# A nanobody against peptidoglycan-associated protein

A leucine on a helix of peptidoglycan-associated protein marks this site, with two acidic residues to one side and more leucines to the other. The binder is a nanobody. All structures are modelled, and every gain or loss in binding is computed rather than measured.

Target sequence: MGETKIPSETIGTAAGIGETISEGRTSDPMHPIYFDFDRFNIRDDMKPVMEDNALFLLNYPEFRIEIQGNCDERGTNEYNLALGERRAKAAKAYLVNLGVNPDRIDTVSFGEERPLAPEHNEEAWAKNRRDDFVIIK

Starting nanobody: QVQLQESGGGLVQPGGSLRLSCAASGFIDNNTIMRWYRQAPGEEREFVAFILVVGGHTNYADSVKGRFTISRDNGKNTLYLQMNSLKPEDTAVYFCVARRRGRPNSWGQGTQVTVSS

Computed backbone of the complex, before any changes:
Amino acid sequence: MGETKIPSETIGTAAGIGETISEGRTSDPMHPIYFDFDRFNIRDDMKPVMEDNALFLLNYPEFRIEIQGNCDERGTNEYNLALGERRAKAAKAYLVNLGVNPDRIDTVSFGEERPLAPEHNEEAWAKNRRDDFVIIK
Amino acid sequence: QVQLQESGGGLVQPGGSLRLSCAASGFIDNNTIMRWYRQAPGEEREFVAFILVVGGHTNYADSVKGRFTISRDNGKNTLYLQMNSLKPEDTAVYFCVARRRGRPNSWGQGTQVTVSS
Repeated sequence: MGETKIPSETIGTAAGIGETISEGRTSDPMHPIYFDFDRFNIRDDMKPVMEDNALFLLNYPEFRIEIQGNCDERGTNEYNLALGERRAKAAKAYLVNLGVNPDRIDTVSFGEERPLAPEHNEEAWAKNRRDDFVIIK
Repeated sequence: QVQLQESGGGLVQPGGSLRLSCAASGFIDNNTIMRWYRQAPGEEREFVAFILVVGGHTNYADSVKGRFTISRDNGKNTLYLQMNSLKPEDTAVYFCVARRRGRPNSWGQGTQVTVSS
């Protein structure tokens, strides 16, 4: 019977972070947030999610993110491009207020052009009214 | 779970100062946000201030900026609220709150602050 070999010490890293999707198009271990129709304010039930995202970023200072604002299909493309930008910027402002350096956060709006769910009903629209948090490099 | 015990409340005259303490027992780490809330009679709870364990970043409600200071003593696992230039509208029960990433809030029992002549 052979002696069990003790493994070499494993160096702790941030390996694997951002390689998978947690929900929507958001990079694990971050989480997307969702919005009410035609609104860009952070809902009260999403504030704990934003705190979790901020704590991740503060504990892993090597990562940058892109916040991607999204809308459901109702309204014009131009209106929804602006609404998505407001949604992304509201989330950025929230993270900055929690202590995340603004230089780590880019914002972009896809308006209605990148739906998660293409159906024409409230279930689909609720999924599309969101910000995704995508880890960059 | 984190357990929280506030102390230092009391009766103080307008313009006076008071220092609240919150002793924390249990696990506090860089994934923790600590806060003070207050609740006046007949009102909903109101955010006062927070401090992040990681990096020590703080923020305050507009109504208390420049008068109140939140701080931590890392060695004793204690949260403080220094309250200066107190006004009657600061009268409330003050709660210490801690939240770790992915967990619900943990609340203290509260300490009464009364600002009155």

Numbering runs sequentially along each chain, with no antibody scheme. The central leucine is target L55. Each trial edits the working design, the best so far, beginning with the starting nanobody.

## CDR1 and CDR2 along the target helix

Is I33F better, worse or the same for binding? Far worse, in the prediction. Binder I33, in CDR1, rests against target E51 and L55. With phenylalanine there, the nanobody cannot be placed reliably, perhaps because the ring needs more room than the helix allows.

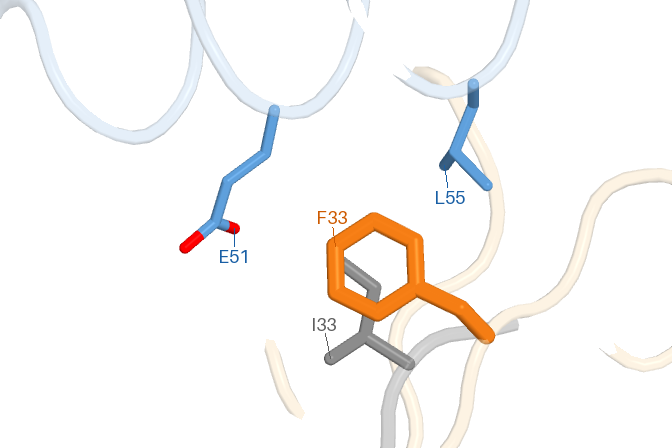
I33F beside target E51 and L55, with the old side chain gray, the new one orange and target residues blue. Dashes in these pictures mark polar contacts in a single prediction; a bond that most other predictions lack is treated as absent in the text.

Should V54A bind better or worse than the working design? It is expected to bind far worse. Binder V54, in CDR2, lies against target L58, and the alanine variant has no dependable binding position. A lone methyl group may cover too little of that leucine.

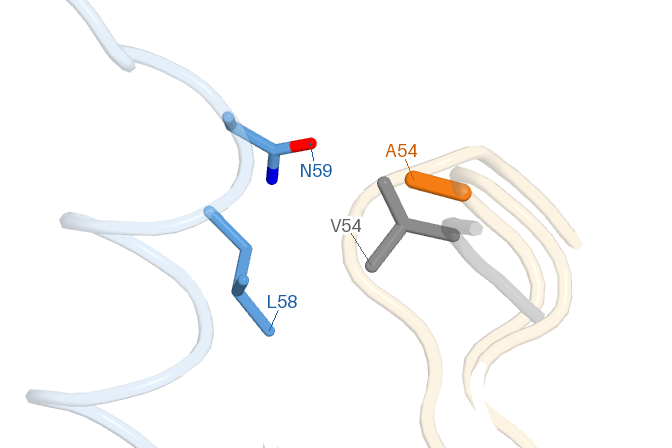
V54A beside target L58 and N59.

Does N31Y with V54W strengthen, weaken or preserve binding? It weakens it greatly, by the computed estimate. Binder N31 hydrogen-bonds to target N59, while V54 meets target L58. With two large aromatics in their place, the arrangement becomes uncertain. Crowding is plausible, but neither edit can be singled out.

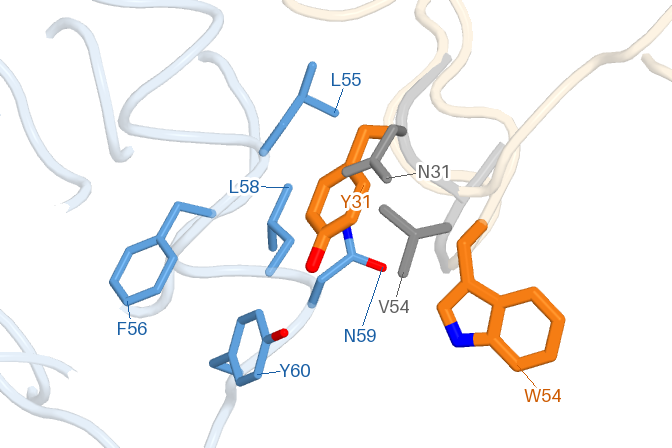
N31Y and V54W, overlaid on the earlier pose, near target L55, L58 and N59.

Tighter or looser after I33L and V54T? Much looser, as modelled, with no convincing complex. Leucine moves the branch point of the side chain facing target E51 and L55, and threonine brings a hydroxyl to the greasy contact with target L58. Either could spoil the fit.

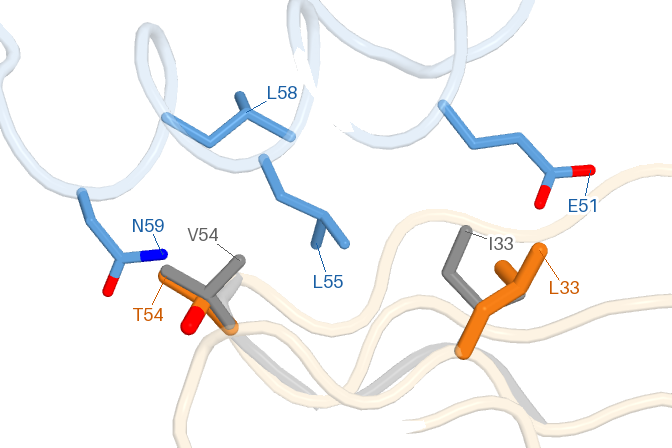
I33L and V54T, overlaid on the earlier pose, near target E51, L55 and L58.

## Polar contacts and the acidic patch

Which way do N31A, N59G and R101T shift affinity? Downward, in the prediction. The first two remove binder side chains that hydrogen-bond to target N59 and N97, respectively. The third shortens a CDR3 arginine lying across target D52, L55 and F56. The variant's placement is unclear, as is each edit's share of the loss.

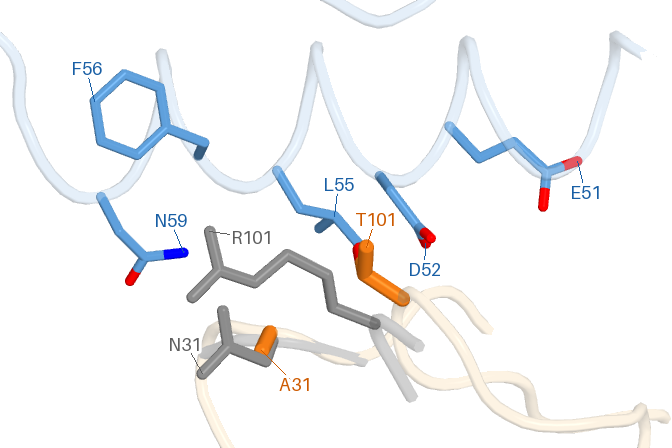
R101T and N31A, overlaid on the earlier pose, near target D52, L55, F56 and N59.

Should we expect R101I to improve the binder? No, a steep decline is expected, and no reliable pose emerges. Arginine offers a long stem to target L55 and F56 and a positive charge near target D52. Isoleucine is hydrophobic but may lack the reach to span that surface.

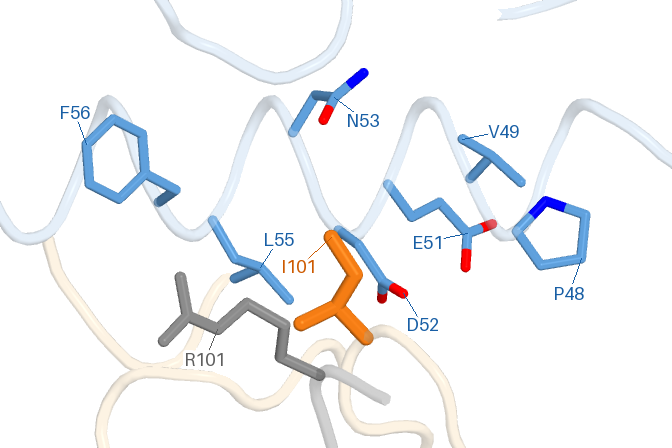
R101I, overlaid on the earlier pose, near target D52, L55 and F56.

Is G102V better, worse or the same? Predicted binding is far worse. Binder G102, in CDR3, hydrogen-bonds to target D52 through its backbone, and the valine variant finds no settled position. A branched side chain may clash or forbid a loop shape that glycine permits.

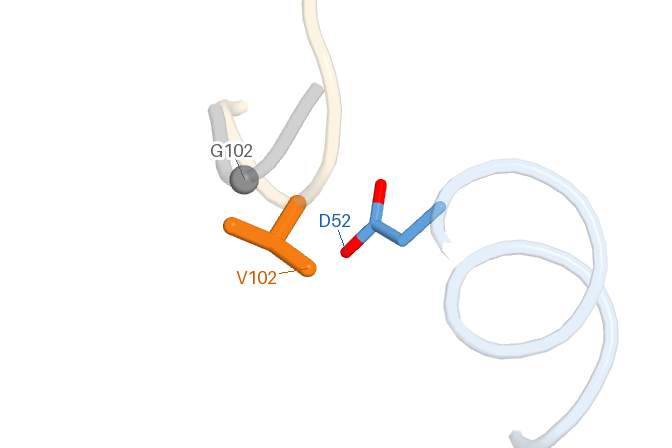
G102V, overlaid on the earlier pose, beside target D52.

Should V54N, R99M and R101D together bind better or worse? Far worse, by computation, with no trustworthy pose. Binder R99 forms salt bridges with target E51 and D52, which methionine cannot make. Aspartate adds negative charge near those acids, and asparagine offers a polar group to target L58. All three could contribute.

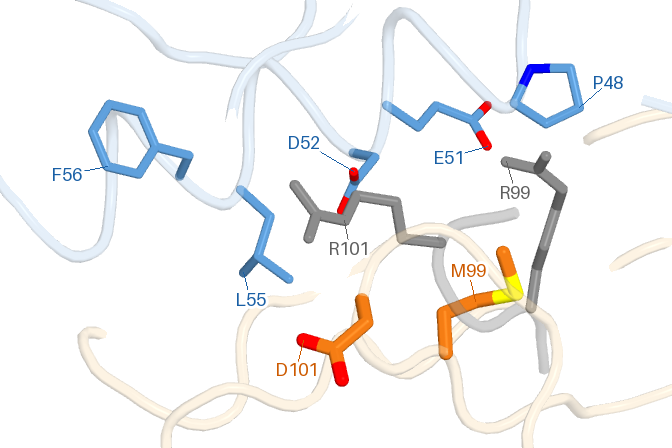
R99M and R101D near target P48, E51, D52 and L55.

## Around the leucine patch

Does I33L alone strengthen, weaken or preserve binding? It is predicted to weaken it sharply. The fit against target E51 and L55 gives way to an uncertain complex even without V54T. Since leucine and isoleucine are isomers, shape appears to matter here beyond size and greasiness.

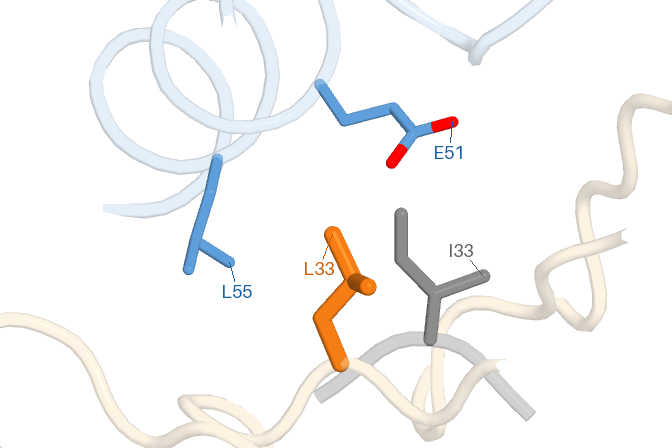
I33L beside target E51 and L55.

Tighter or looser after F50D? Much tighter, as modelled, and this becomes the working design. Binder F50, in CDR2, touches target L98, whereas the aspartate has no lasting partner. Nearby, binder L52 gains a contact with target L55. Removing the ring may let CDR2 settle differently, but the contacts do not explain so large a gain.

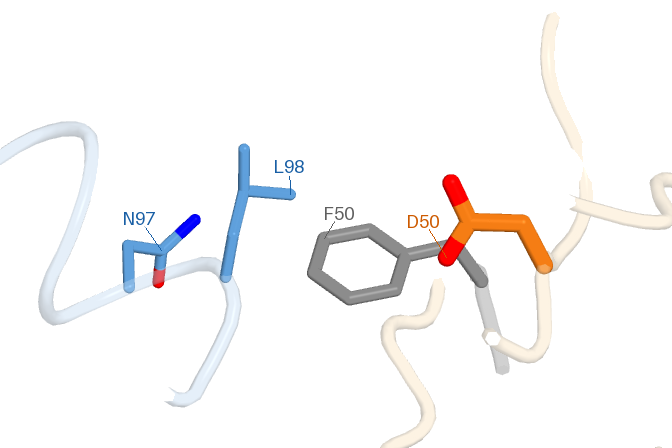
F50D near target N97 and L98.

Which way does V54P shift affinity? Steeply downward, in the prediction, so valine stays. The proline fails to keep valine's contact with target L58. Binder L52 picks up that leucine, but binder R101 loses target F56. Proline's rigid backbone may sit poorly among this design's neighbouring residues.

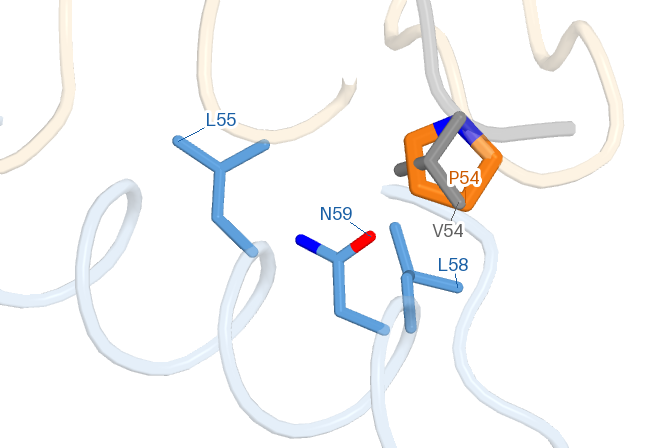
V54P near target L55, L58 and N59.

## The binder's loops and the rim of the site

Should we expect L52M, G55N and R101Y to improve the binder? Yes, improvement is expected, and all three are carried forward. Binder M52 keeps the contact with target L55, and binder N55 grazes target L58 and G99, where glycine had no consistent contact.

Binder Y101 retains target D52 and L55, gives up F56, reaches I11 and hydrogen-bonds to the backbone of P29. A long aromatic with a polar tip plausibly suits this mixed surface, although the gain belongs to the three edits together.

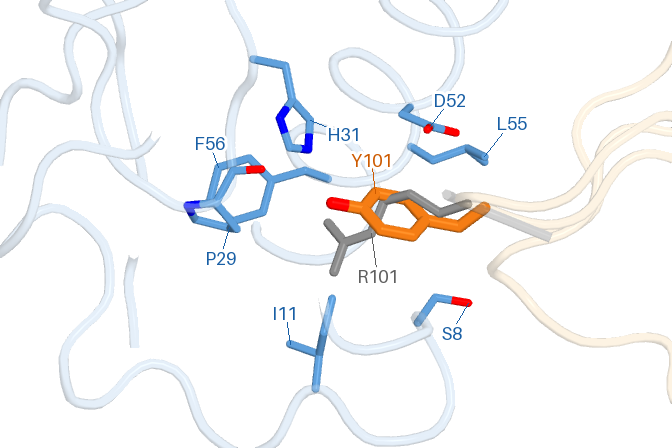
R101Y among target I11, P29, D52, L55 and F56.

Is D29S better, worse or the same? Far worse, by computation. Neither residue at this CDR1 position holds a target contact, so the effect seems indirect. Binder D50 comes close to the like-charged target E51, binder Y101 loses target P29 and L55, and binder N59 loses a hydrogen bond to the backbone of target N97. New contacts from binder M52 to target L58 and L98 apparently fail to compensate. Why serine causes these shifts is unclear.

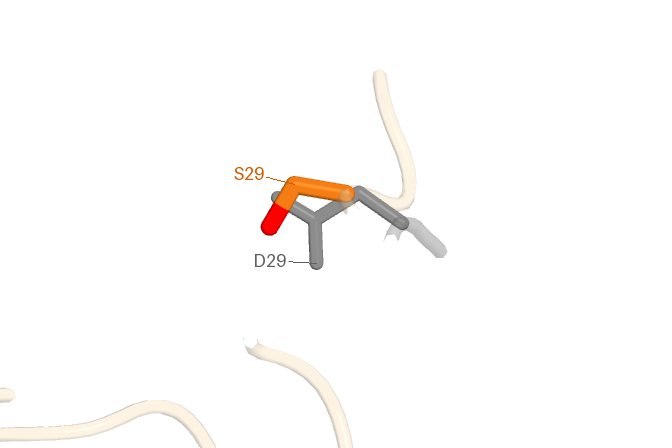
D29S, with no target residue near enough to be drawn.

Should R99F, Y101V and R103G bind better or worse than the working design? They are expected to bind far worse, and in a different pose. Binder F99 touches target D52 without arginine's salt bridges, V101 keeps only target L55, and G103 lacks the salt bridge that R103 makes with target E9. Stripping positive charge from CDR3 probably hurts on this acidic surface, though the edits are not separated.

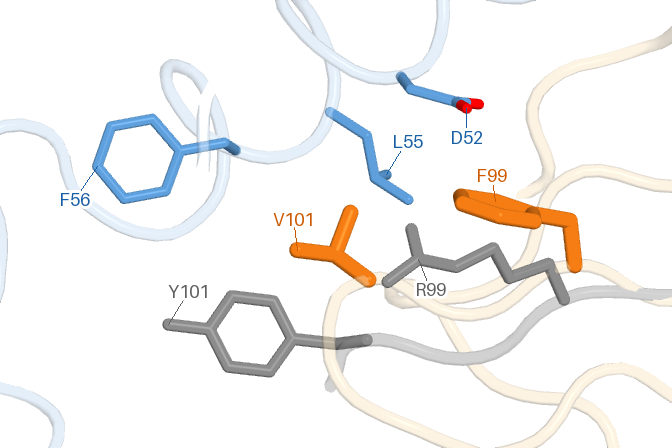
Y101V and R99F near target D52, L55 and F56, with the old binder overlaid on the new pose.

## Across the helical face

Does D50F with V54P strengthen, weaken or preserve binding? It strengthens it, by the computed estimate, and both join the working design. Binder F50 regains target L98, while P54 meets target L55 and N59 as well as valine's partner, L58. Binder M52 spreads onto target L58 and L98, and binder N55 settles against L58. In exchange, binder N59 loses its bond to target N97, and Y101 leaves target I11.

Earlier, V54P alone fared badly and removing F50 helped. The pairing, or the intervening L52M, G55N and R101Y edits, may account for the reversal.

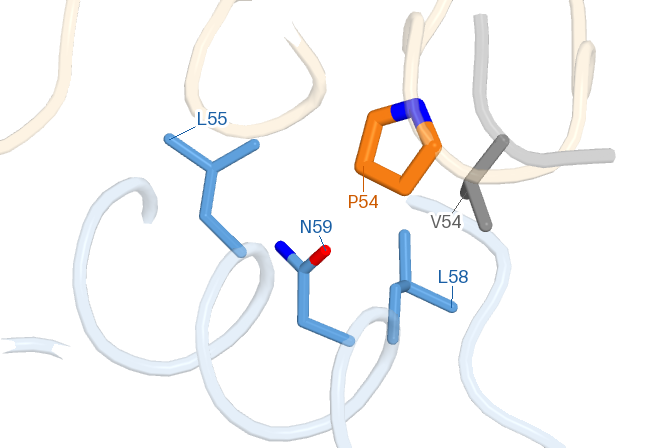
V54P beside target L55, L58 and N59.

Tighter or looser after R99S? Much looser, as modelled. Binder R99 bridges to target E51 and D52, leans on target P48 and hydrogen-bonds to its backbone. Serine keeps none of this. Binder G102 also loses its bond to target D52, and Y101 slides from target L55 toward P48 and V49. The arginine appears to anchor CDR3.

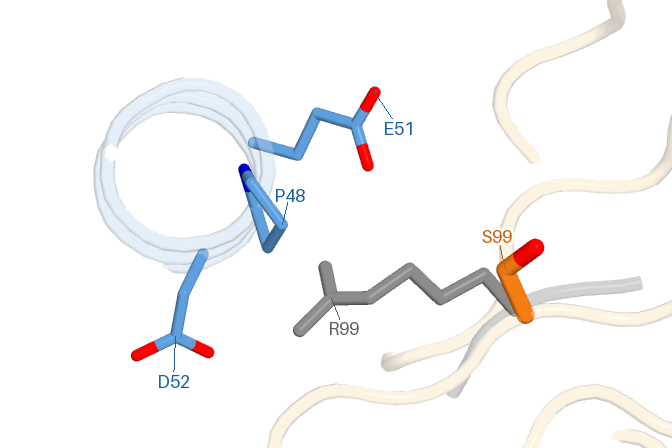
R99S near target P48, E51 and D52.

Which way does I33A shift affinity? Downward, in the prediction. Alanine still touches target E51 but no longer reaches L55. Binder N55 and N59 gain hydrogen bonds to the backbones of target G99 and N97, respectively, while binder H57 loses its bond to G99. This exchange seems insufficient to replace the hydrophobic contact.

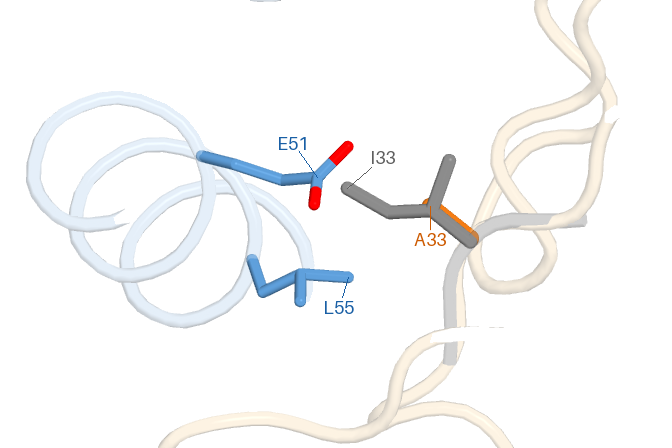
I33A beside target E51 and L55.

## The whole interface

The best design carries L52M, V54P, G55N and R101Y, with F50 restored. Its interface is modelled confidently, and it is predicted to bind far better than the start.

Final nanobody: QVQLQESGGGLVQPGGSLRLSCAASGFIDNNTIMRWYRQAPGEEREFVAFIMVPNGHTNYADSVKGRFTISRDNGKNTLYLQMNSLKPEDTAVYFCVARRYGRPNSWGQGTQVTVSS

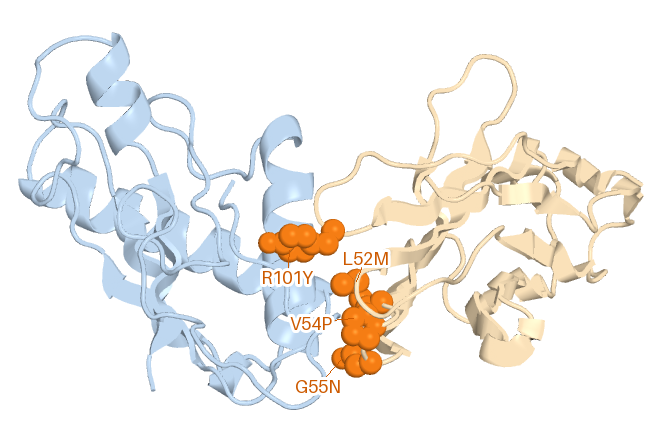
The final complex, with the target pale blue, the binder pale orange and side chains that differ from the start as orange spheres.

The predictions favor a closely fitted hydrophobic cover over target L55, L58 and L98, supplied by binder I33, F50, M52 and P54. Position 33 prefers isoleucine to the larger, smaller and differently branched residues tried. Positions 50 and 54 depend on their surroundings and are best judged in combination.

At target E51 and D52, the predictions favor positive charge, from binder R99 and the unedited R35, with glycine at 102 offering its backbone. Position 101 does best with a long, polar-tipped side chain such as tyrosine or arginine. Hydrogen bonds from the binder's N30 backbone and H57 line the edge of the site.

The edits to avoid, by these predictions, are those that remove R99, shorten residue 101, add bulk at 102 or swap D29 for serine, even though that binder aspartate makes no steady contact with the target.